# Nanobody swaps against a RelE/ParE family toxin

The target is a type II toxin-antitoxin system RelE/ParE family toxin.

Target sequence: MNQITFTRRALRDIKKLSLESQHRTELTIDALFDDVRAGDSLHGKWEGYWKLRAGDYRIIYLIKDESHVEIQYVRHRRKAYQRR

Starting nanobody, numbered sequentially along the chain: EVQLVESGGGLVQPGGSLRLSCAASGFNIFFHGMAWFRQAPGKEREGVSGIVLMEGSTYYADSVKGRFTISSDNAKNTVYLQMNSLRPEDTAVYYCARGKRFGGPVFRPSDIAYWGKGTLVTVSS

Co-folded model of the target and the binder:
């Protein structure tokens, strides 16, 4: 069972979501307990990052090692890849 | 759907120990704040201890610090309360509780979305 950790940014992002979006996010992140590569790898300037889709939101994460994932942030799909 | 089932209560002499268990179903305890509350006869329900696994944090009421330990077994979706050095004033119905929000607080009854049925702990000589 893999370890899942959250950055302070990720926790703040999730807490701002509606209860329905939080629940969808929970179910989506749950897949990472079994497979660190459950999401899609990103490329270009986002090389090394991974994403999961939870409705209109994207969960951006890093694979820290073979059994550890860190959730970086959660953003609306139109803003998920913007720096700032 | 969401269910919280407490067990492990009983009658114990002062100075004794008990371990309470809260088996959770319908959600993963990792994502929600979990807590133990207690209610003695004629008194209001009060927070005893809480755990927020996502943040790696725990808390204890001042009256139980050093005597009680909250823990979890994520594979069993279960939260525990180890109660040592029990005193007559610890006599109460103990409730397992889950917070309203993803990783949210569980310090006050108003923070709680789901309650277990409770398990009675009686400490008497």
């Amino acid at each position: 069972m893999n370890q899942i950790t959250f950055t302070r940014r990720a926790l703040r992002d999730i807490k701002k979501l509606s209860l329905e979006s939080q629940h969808r996010t929970e179910l989506t992140i749950d897949a990472l307990f079994d497979d660190v590569r459950a999401g899609d790898s990103l490329h270009g300037k986002w090389e090394g990052y991974w994403k999961l889709r939870a409705g209109d939101y994207r969960i951006i994460y890093l694979i820290k090692d073979e059994s550890h994932v860190e959730i970086q942030y959660v953003r609306h799909r139109r803003k998920a890849y913007q720096r700032r | 759907e969401v269910q919280l089932v407490e067990s492990g209560g009983g009658l114990v002499q002062p100075g004794g120990s008990l371990r309470l268990s809260c088996a959770a179903s319908g959600f993963n305890i990792f994502f929600h704040g979990m807590a133990w509350f207690r209610q003695a006869p004629g008194k209001e329900r009060e927070g005893v201890s809480g755990i927020v696994l996502m943040e790696g944090s725990t808390y204890y009421a001042d009256s139980v610090k050093g005597r009680f330990t909250i823990s979890s077994d994520n594979a069993k979706n279960t939260v525990y309360l180890q109660m040592n050095s029990l005193r007559p004033e610890d006599t109460a119905v103990y409730y397992c509780a889950r917070g309203k929000r993803f990783g949210g607080p569980v310090f006050r009854p108003s923070d709680i979305a789901y309650w277990g049925k409770g398990t009675l702990v009686t400490v008497s000589s």

All structures and binding effects described here are computed, and none has been measured.

## Lys100 to Phe

The starting design is the first reference, and its CDR3 residue Lys100 only grazes target Leu19. Swapping it for Phe is predicted to be deleterious. The variant cannot be placed reliably on the target, so contacts offer no explanation. Lys100 stays.

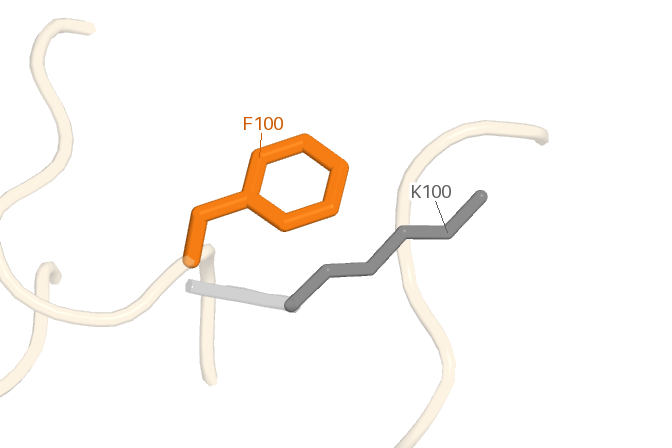
Lys100 to Phe, overlaid on the reference pose with no target residue near enough to draw; close-ups show old side chains gray, new ones orange and target residues blue. These views use one predicted model apiece and draw its polar contacts as dashes; some don't hold up in repeat predictions, and the text doesn't count them.

## Asn28 to Arg and Arg98 to Lys

Asn28 in CDR1 hydrogen-bonds to target Asp30, while Arg98 in CDR3 has no lasting target contact. The calculation favors the double swap, which becomes the reference.

Arg28 forms a salt bridge with Asp30 and lies against target Phe33. Elsewhere, binder Met54 gains contact with target Leu11, and binder Phe102 with target Phe6. A long, positive side chain plausibly suits an acid beside an aromatic ring, but neither swap is tested alone.

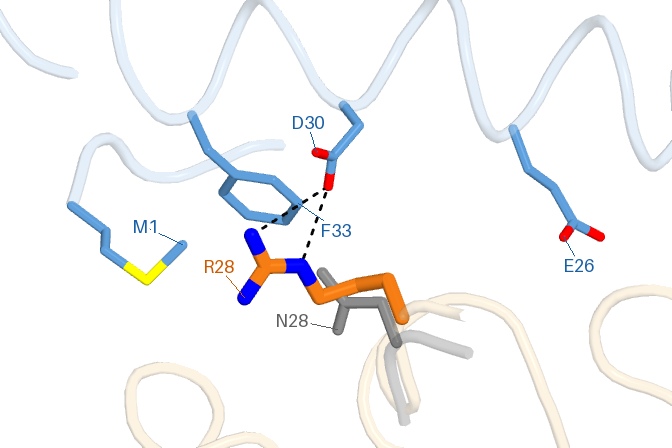
Asn28 to Arg, with target Met1, Glu26, Asp30 and Phe33.

## Leu53 to Gly

Leu53 in CDR2 makes no consistent contact with the target. Its swap to Gly is predicted to be neutral and is not kept. Gly53 is equally uninvolved, while binder Arg28 gains packing with target Asp30 and binder Met54 loses target Leu11. The leucine side chain appears to contribute little.

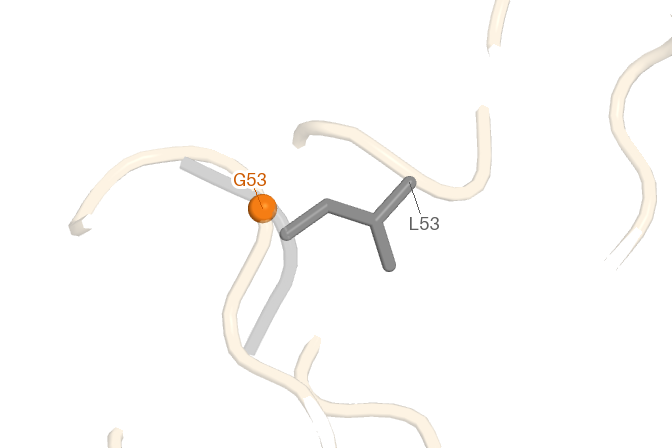
Leu53 to Gly, with no target residue near enough to draw.

## Phe27 to Glu

Phe27 in CDR1 has no regular partner on the target. Glu in its place is predicted to boost binding, and the variant becomes the reference. Glu27 rests against target His23 and hydrogen-bonds to it. The benefit may come from this contact, or from replacing an unengaged hydrophobic ring with a polar group.

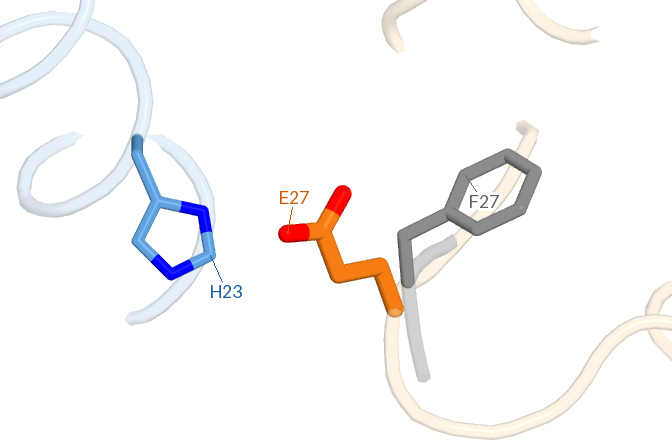
Phe27 to Glu, with target His23.

## Phe31 to Tyr

Phe31 in CDR1 sits among target Phe6, Glu26, Ile29 and Phe33. The swap to Tyr is predicted to stabilize the complex and is carried forward.

The ring still meets Phe6, Glu26 and Ile29, and touches target Asp30 in place of Phe33. Tyr31 also hydrogen-bonds to the backbone of Glu26 and Asp30 and to the Asp30 side chain. The added hydroxyl probably anchors the ring to this helix, outweighing binder Arg28's loss of its salt bridge and Phe33 contact.

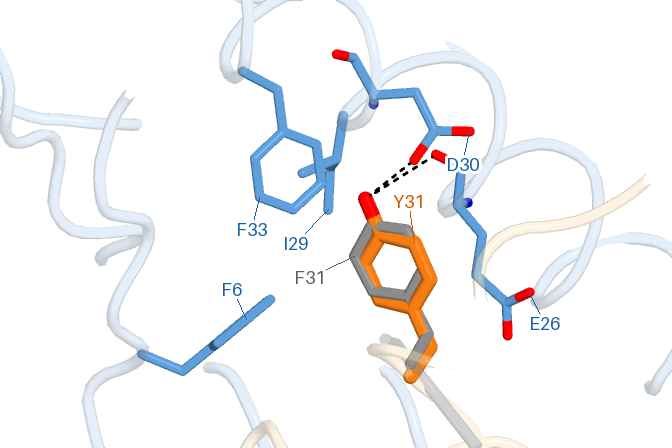
Phe31 to Tyr, with target Phe6, Glu26, Ile29, Asp30 and Phe33.

## His32 to Tyr

His32 in CDR1 hydrogen-bonds to target Glu26. Tyr here is strongly disfavored by the calculation, so His32 stays.

Tyr32 also bonds to Glu26 and presses against it, but packing is lost between binder Glu27 and target His23, and between binder Arg101 and target Leu19. The larger ring may keep the local bond at the cost of shifting the surrounding loops.

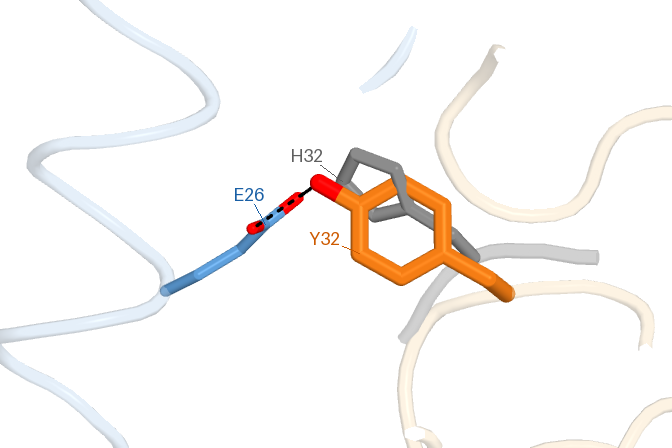
His32 to Tyr, with target Glu26.

## Arg101 to Phe

Arg101 in CDR3 leans on target Leu19. With Phe there, predicted binding is essentially unchanged, and the reference stands.

Phe101 keeps the Leu19 contact, suggesting that either a ring or arginine's aliphatic stem can cover it. Binder Glu55 loses target Leu11 and its salt bridge to target Lys15, and binder Phe102 loses target Phe6, with no evident net cost.

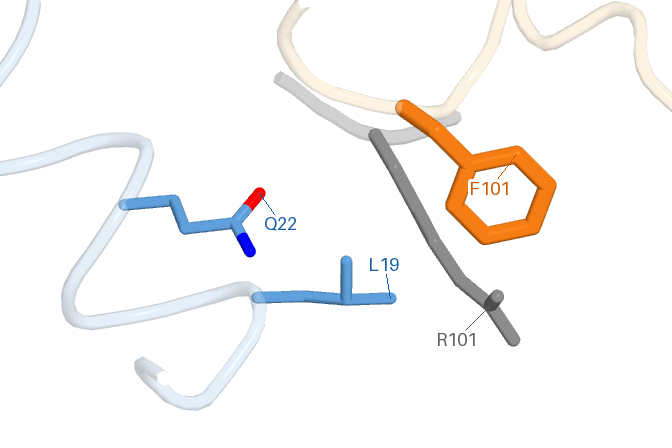
Arg101 to Phe, with target Leu19 and Gln22.

## Tyr31 to Asn

Binder Tyr31 touches target Phe6, Glu26, Ile29 and Asp30, with hydrogen bonds to Glu26 and Asp30. Asn is predicted to diminish binding sharply and is not adopted. No dependable bound arrangement emerges. Asn is polar, but probably too small to supply tyrosine's reach and packing surface.

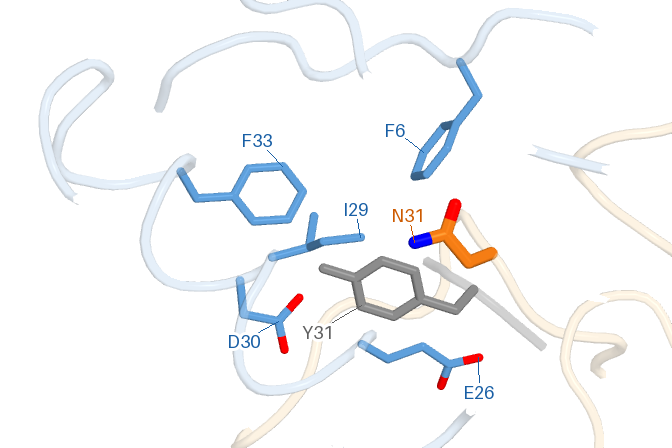
Tyr31 to Asn, with target Phe6, Glu26, Ile29, Asp30 and Phe33.

## Arg28 to Ile, His32 to Tyr and Phe102 to Tyr

Binder Arg28 touches target Asp30, and binder His32 bonds to target Glu26. Phe102 in CDR3 nestles among target Phe6, Leu11, Ile14, Lys15, Gln22 and Glu26, with a backbone hydrogen bond to Gln22. Together, the three swaps are predicted to be highly deleterious, leaving the reference unchanged.

The variant's position on the target is uncertain. Tyr32 is already strongly disfavored alone and could account for the result, so the effects of Ile28 and Tyr102 remain unknown.

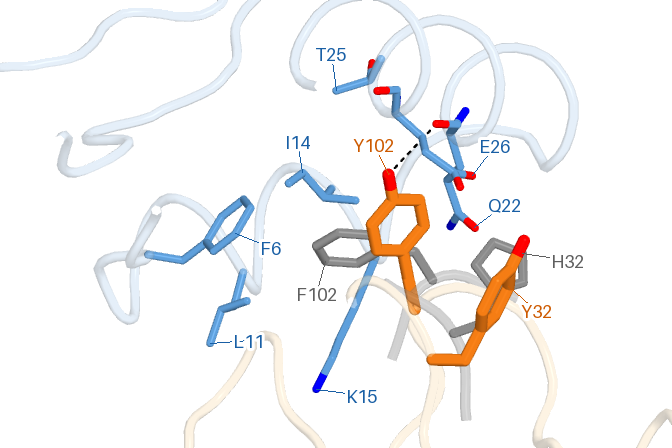
Phe102 to Tyr and His32 to Tyr, with target Phe6, Leu11, Ile14, Lys15, Gln22, Thr25 and Glu26.

## Met54 to Asp

Met54 in CDR2 covers target Phe6 and Leu11. Asp is predicted to destabilize the complex severely, and Met54 is retained.

Asp54 holds no steady contact, probably because a short, charged side chain suits this hydrophobic patch poorly. Neighboring Glu55 loses target Leu11 and its Lys15 salt bridge, and binder Phe102 also leaves Lys15. Binder Leu53 reaches target Phe6, and binder Arg28 recovers its salt bridge and Phe33 contact, but these gains do not compensate.

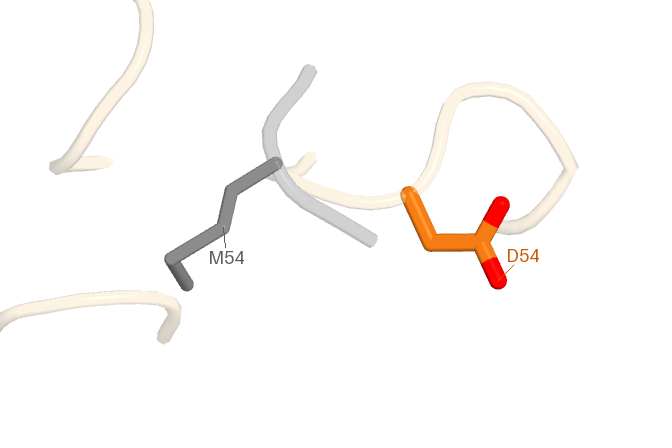
Met54 to Asp, with the reference binder overlaid on the new pose and no target residue near enough to draw.

## Arg28 to Gly

Binder Arg28 rests against target Asp30. The calculation disfavors Gly here, so the swap is dropped. Gly28 has no persistent contact, and the other contacts are unchanged. Lost side-chain packing, perhaps with a more flexible CDR1, is the likely cost.

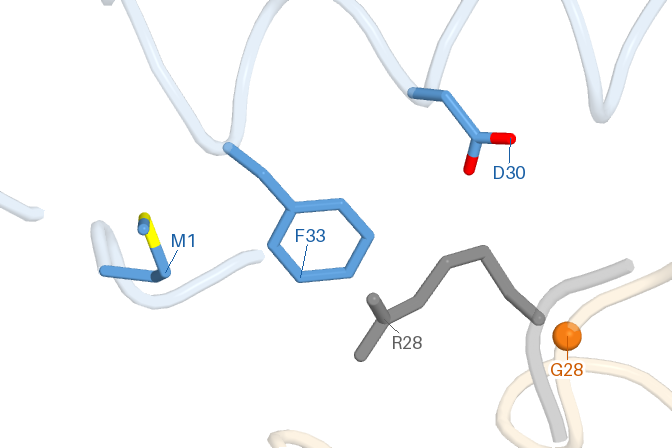
Arg28 to Gly, with target Met1, Asp30 and Phe33.

## Phe102 to Leu

Binder Phe102 contacts target Phe6, Leu11, Ile14, Lys15, Gln22 and Glu26. Leu is predicted to diminish binding and is not kept.

Leu102 preserves the backbone hydrogen bond to Gln22 but touches only Ile14 and Gln22, suggesting that it underfills the site. Binder Glu27 loses target His23 and binder Tyr31 loses target Phe6, although binder Arg28 regains its salt bridge and Phe33 contact.

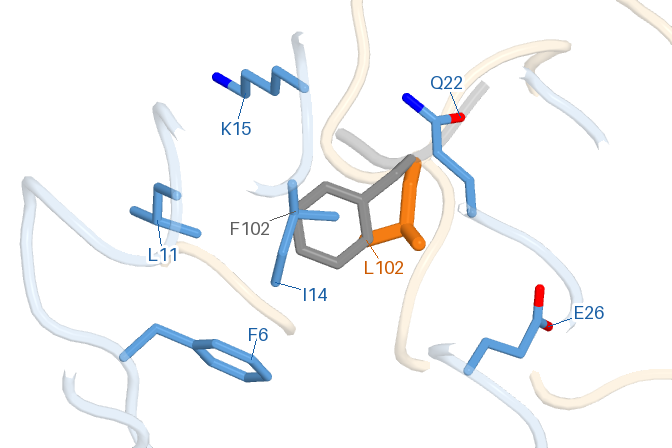
Phe102 to Leu, with target Phe6, Leu11, Ile14, Lys15, Gln22 and Glu26.

## Glu27 to Ser, Arg28 to Lys and Met54 to Val

In the reference, Glu27 touches target His23, Arg28 touches target Asp30, and Met54 covers target Phe6 and Leu11. The combined swaps are predicted to be beneficial, and this variant becomes the reference.

Ser27 gives up His23, Lys28 lies along Asp30 and target Phe33, and Val54 keeps both hydrophobic partners. Binder Tyr31, Glu55 and Phe102 lose packing with target Phe6, Leu11 and Glu26, respectively. Val may cover the patch with less flexibility than Met, and Lys may fit its site better, but no single swap can be credited.

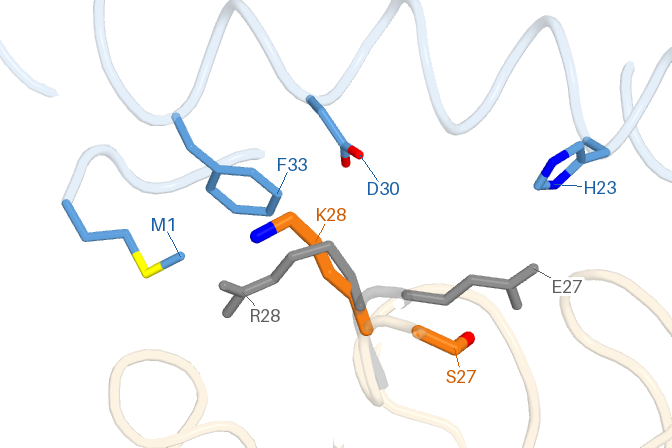
Arg28 to Lys and Glu27 to Ser, with target Met1, His23, Asp30 and Phe33.

## Phe102 to Arg

Binder Phe102 now sits against target Phe6, Leu11, Ile14 and Gln22, keeping its backbone bond to Gln22. Arg is predicted to be strongly deleterious, so Phe102 stays. The calculation finds no convincing placement for the variant. Putting a charge in this largely hydrophobic site is probably more disruptive than underfilling it with Leu.

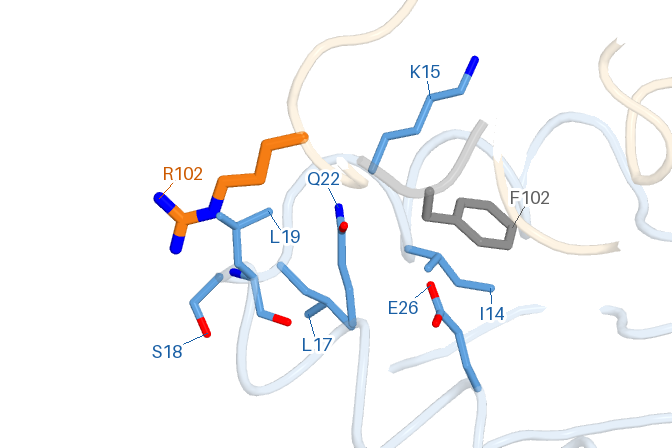
Phe102 to Arg, overlaid on the reference pose, with target Ile14, Lys15, Leu17, Ser18, Leu19, Gln22 and Glu26.

## Tyr31 to Asn in the Ser27, Lys28, Val54 background

Binder Tyr31 lies against target Glu26, Ile29 and Asp30, with its hydrogen bonds intact. The swap to Asn is again heavily disfavored by the calculation and is discarded.

Asn31 touches Glu26 and bonds to the Asp30 side chain, but loses Ile29 and the bonds to the target backbone. Binder His32 gains packing with Glu26, while binder Val54 loses target Leu11. Bonding to Asp30 apparently cannot replace the whole tyrosine.

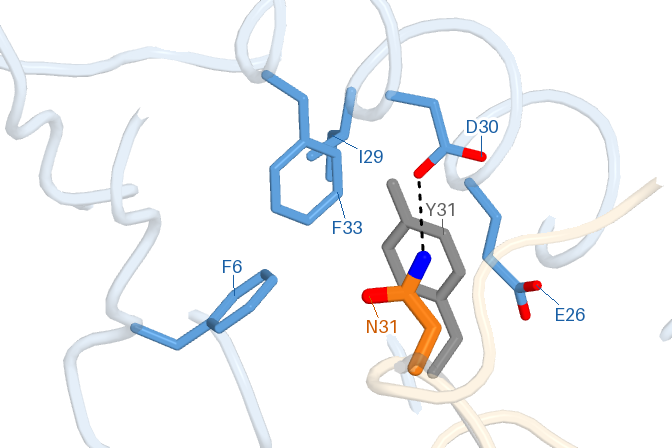
Tyr31 to Asn, with target Phe6, Glu26, Ile29, Asp30 and Phe33.

## Phe30 to Ser, Glu55 to Gln and Arg101 to Phe

Phe30 in CDR1 contacts target Ile4, Phe6 and Phe33, and Glu55 in CDR2 forms a salt bridge with target Lys15. Binder Arg101 bonds to the Lys15 backbone and touches target Leu19. The three swaps are predicted to destabilize the complex greatly, and none is kept.

Ser30 merely brushes Phe33, Gln55 only skims target Leu11 and Lys15, and Phe101 retains just Leu19. Binder Tyr31 regains target Phe6, and binder Phe102 trades packing with target Gln22 for Glu26. The earlier Phe101 variant is predicted to be neutral despite losing the same salt bridge, which points to the missing Phe30 ring, though that swap is not isolated.

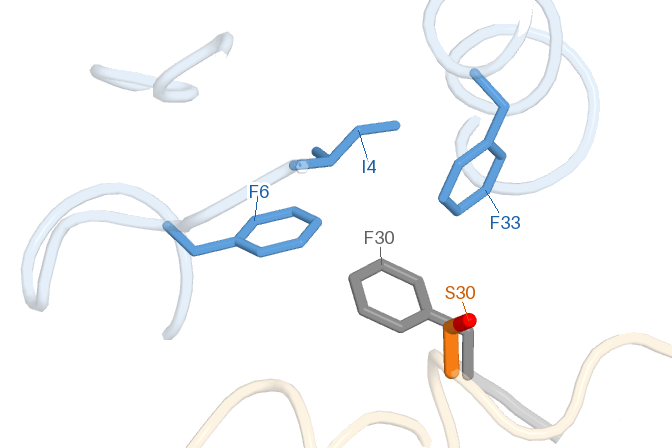
Phe30 to Ser, with target Ile4, Phe6 and Phe33.

## The design with Ser27, Lys28, Tyr31, Val54 and Lys98

The best design overall carries Phe27 to Ser, Asn28 to Lys, Phe31 to Tyr, Met54 to Val and Arg98 to Lys. The calculation strongly favors it over the start and models its interface with confidence.

Final sequence: EVQLVESGGGLVQPGGSLRLSCAASGSKIFYHGMAWFRQAPGKEREGVSGIVLVEGSTYYADSVKGRFTISSDNAKNTVYLQMNSLRPEDTAVYYCAKGKRFGGPVFRPSDIAYWGKGTLVTVSS

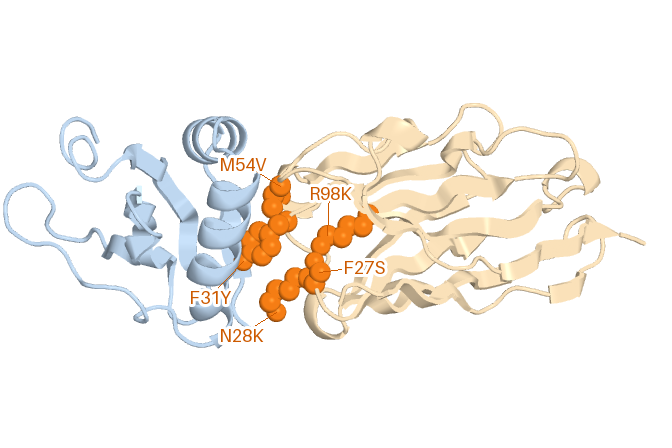
The final complex, with the target pale blue, the binder pale orange and side chains that differ from the start as orange spheres.

## What this target wants from a binder

The predictions favor an interface built on aromatic binder residues. Tyr31 combines ring packing with hydrogen bonds to the target helix at Glu26 and Asp30. Phe102 fills the site lined by target Phe6, Leu11, Ile14 and Gln22. Phe30 covers target Ile4, Phe6 and Phe33, though the evidence for its importance is less direct.

Around these, the favored binder has His32 bonding to target Glu26, a hydrophobic Val or Met at position 54, and a long Lys or Arg at 28 beside target Asp30. Binder Glu55 and Arg101 engage target Lys15 and Leu19, but those positions seem less demanding, as does position 53. Position 27 appears to suit a polar residue.

The predictions argue against charge at the hydrophobic sites (binder Asp54 or Arg102), smaller side chains at contact positions (Gly28, Asn31 or Leu102), the bulkier Tyr at 32, and Phe at 100.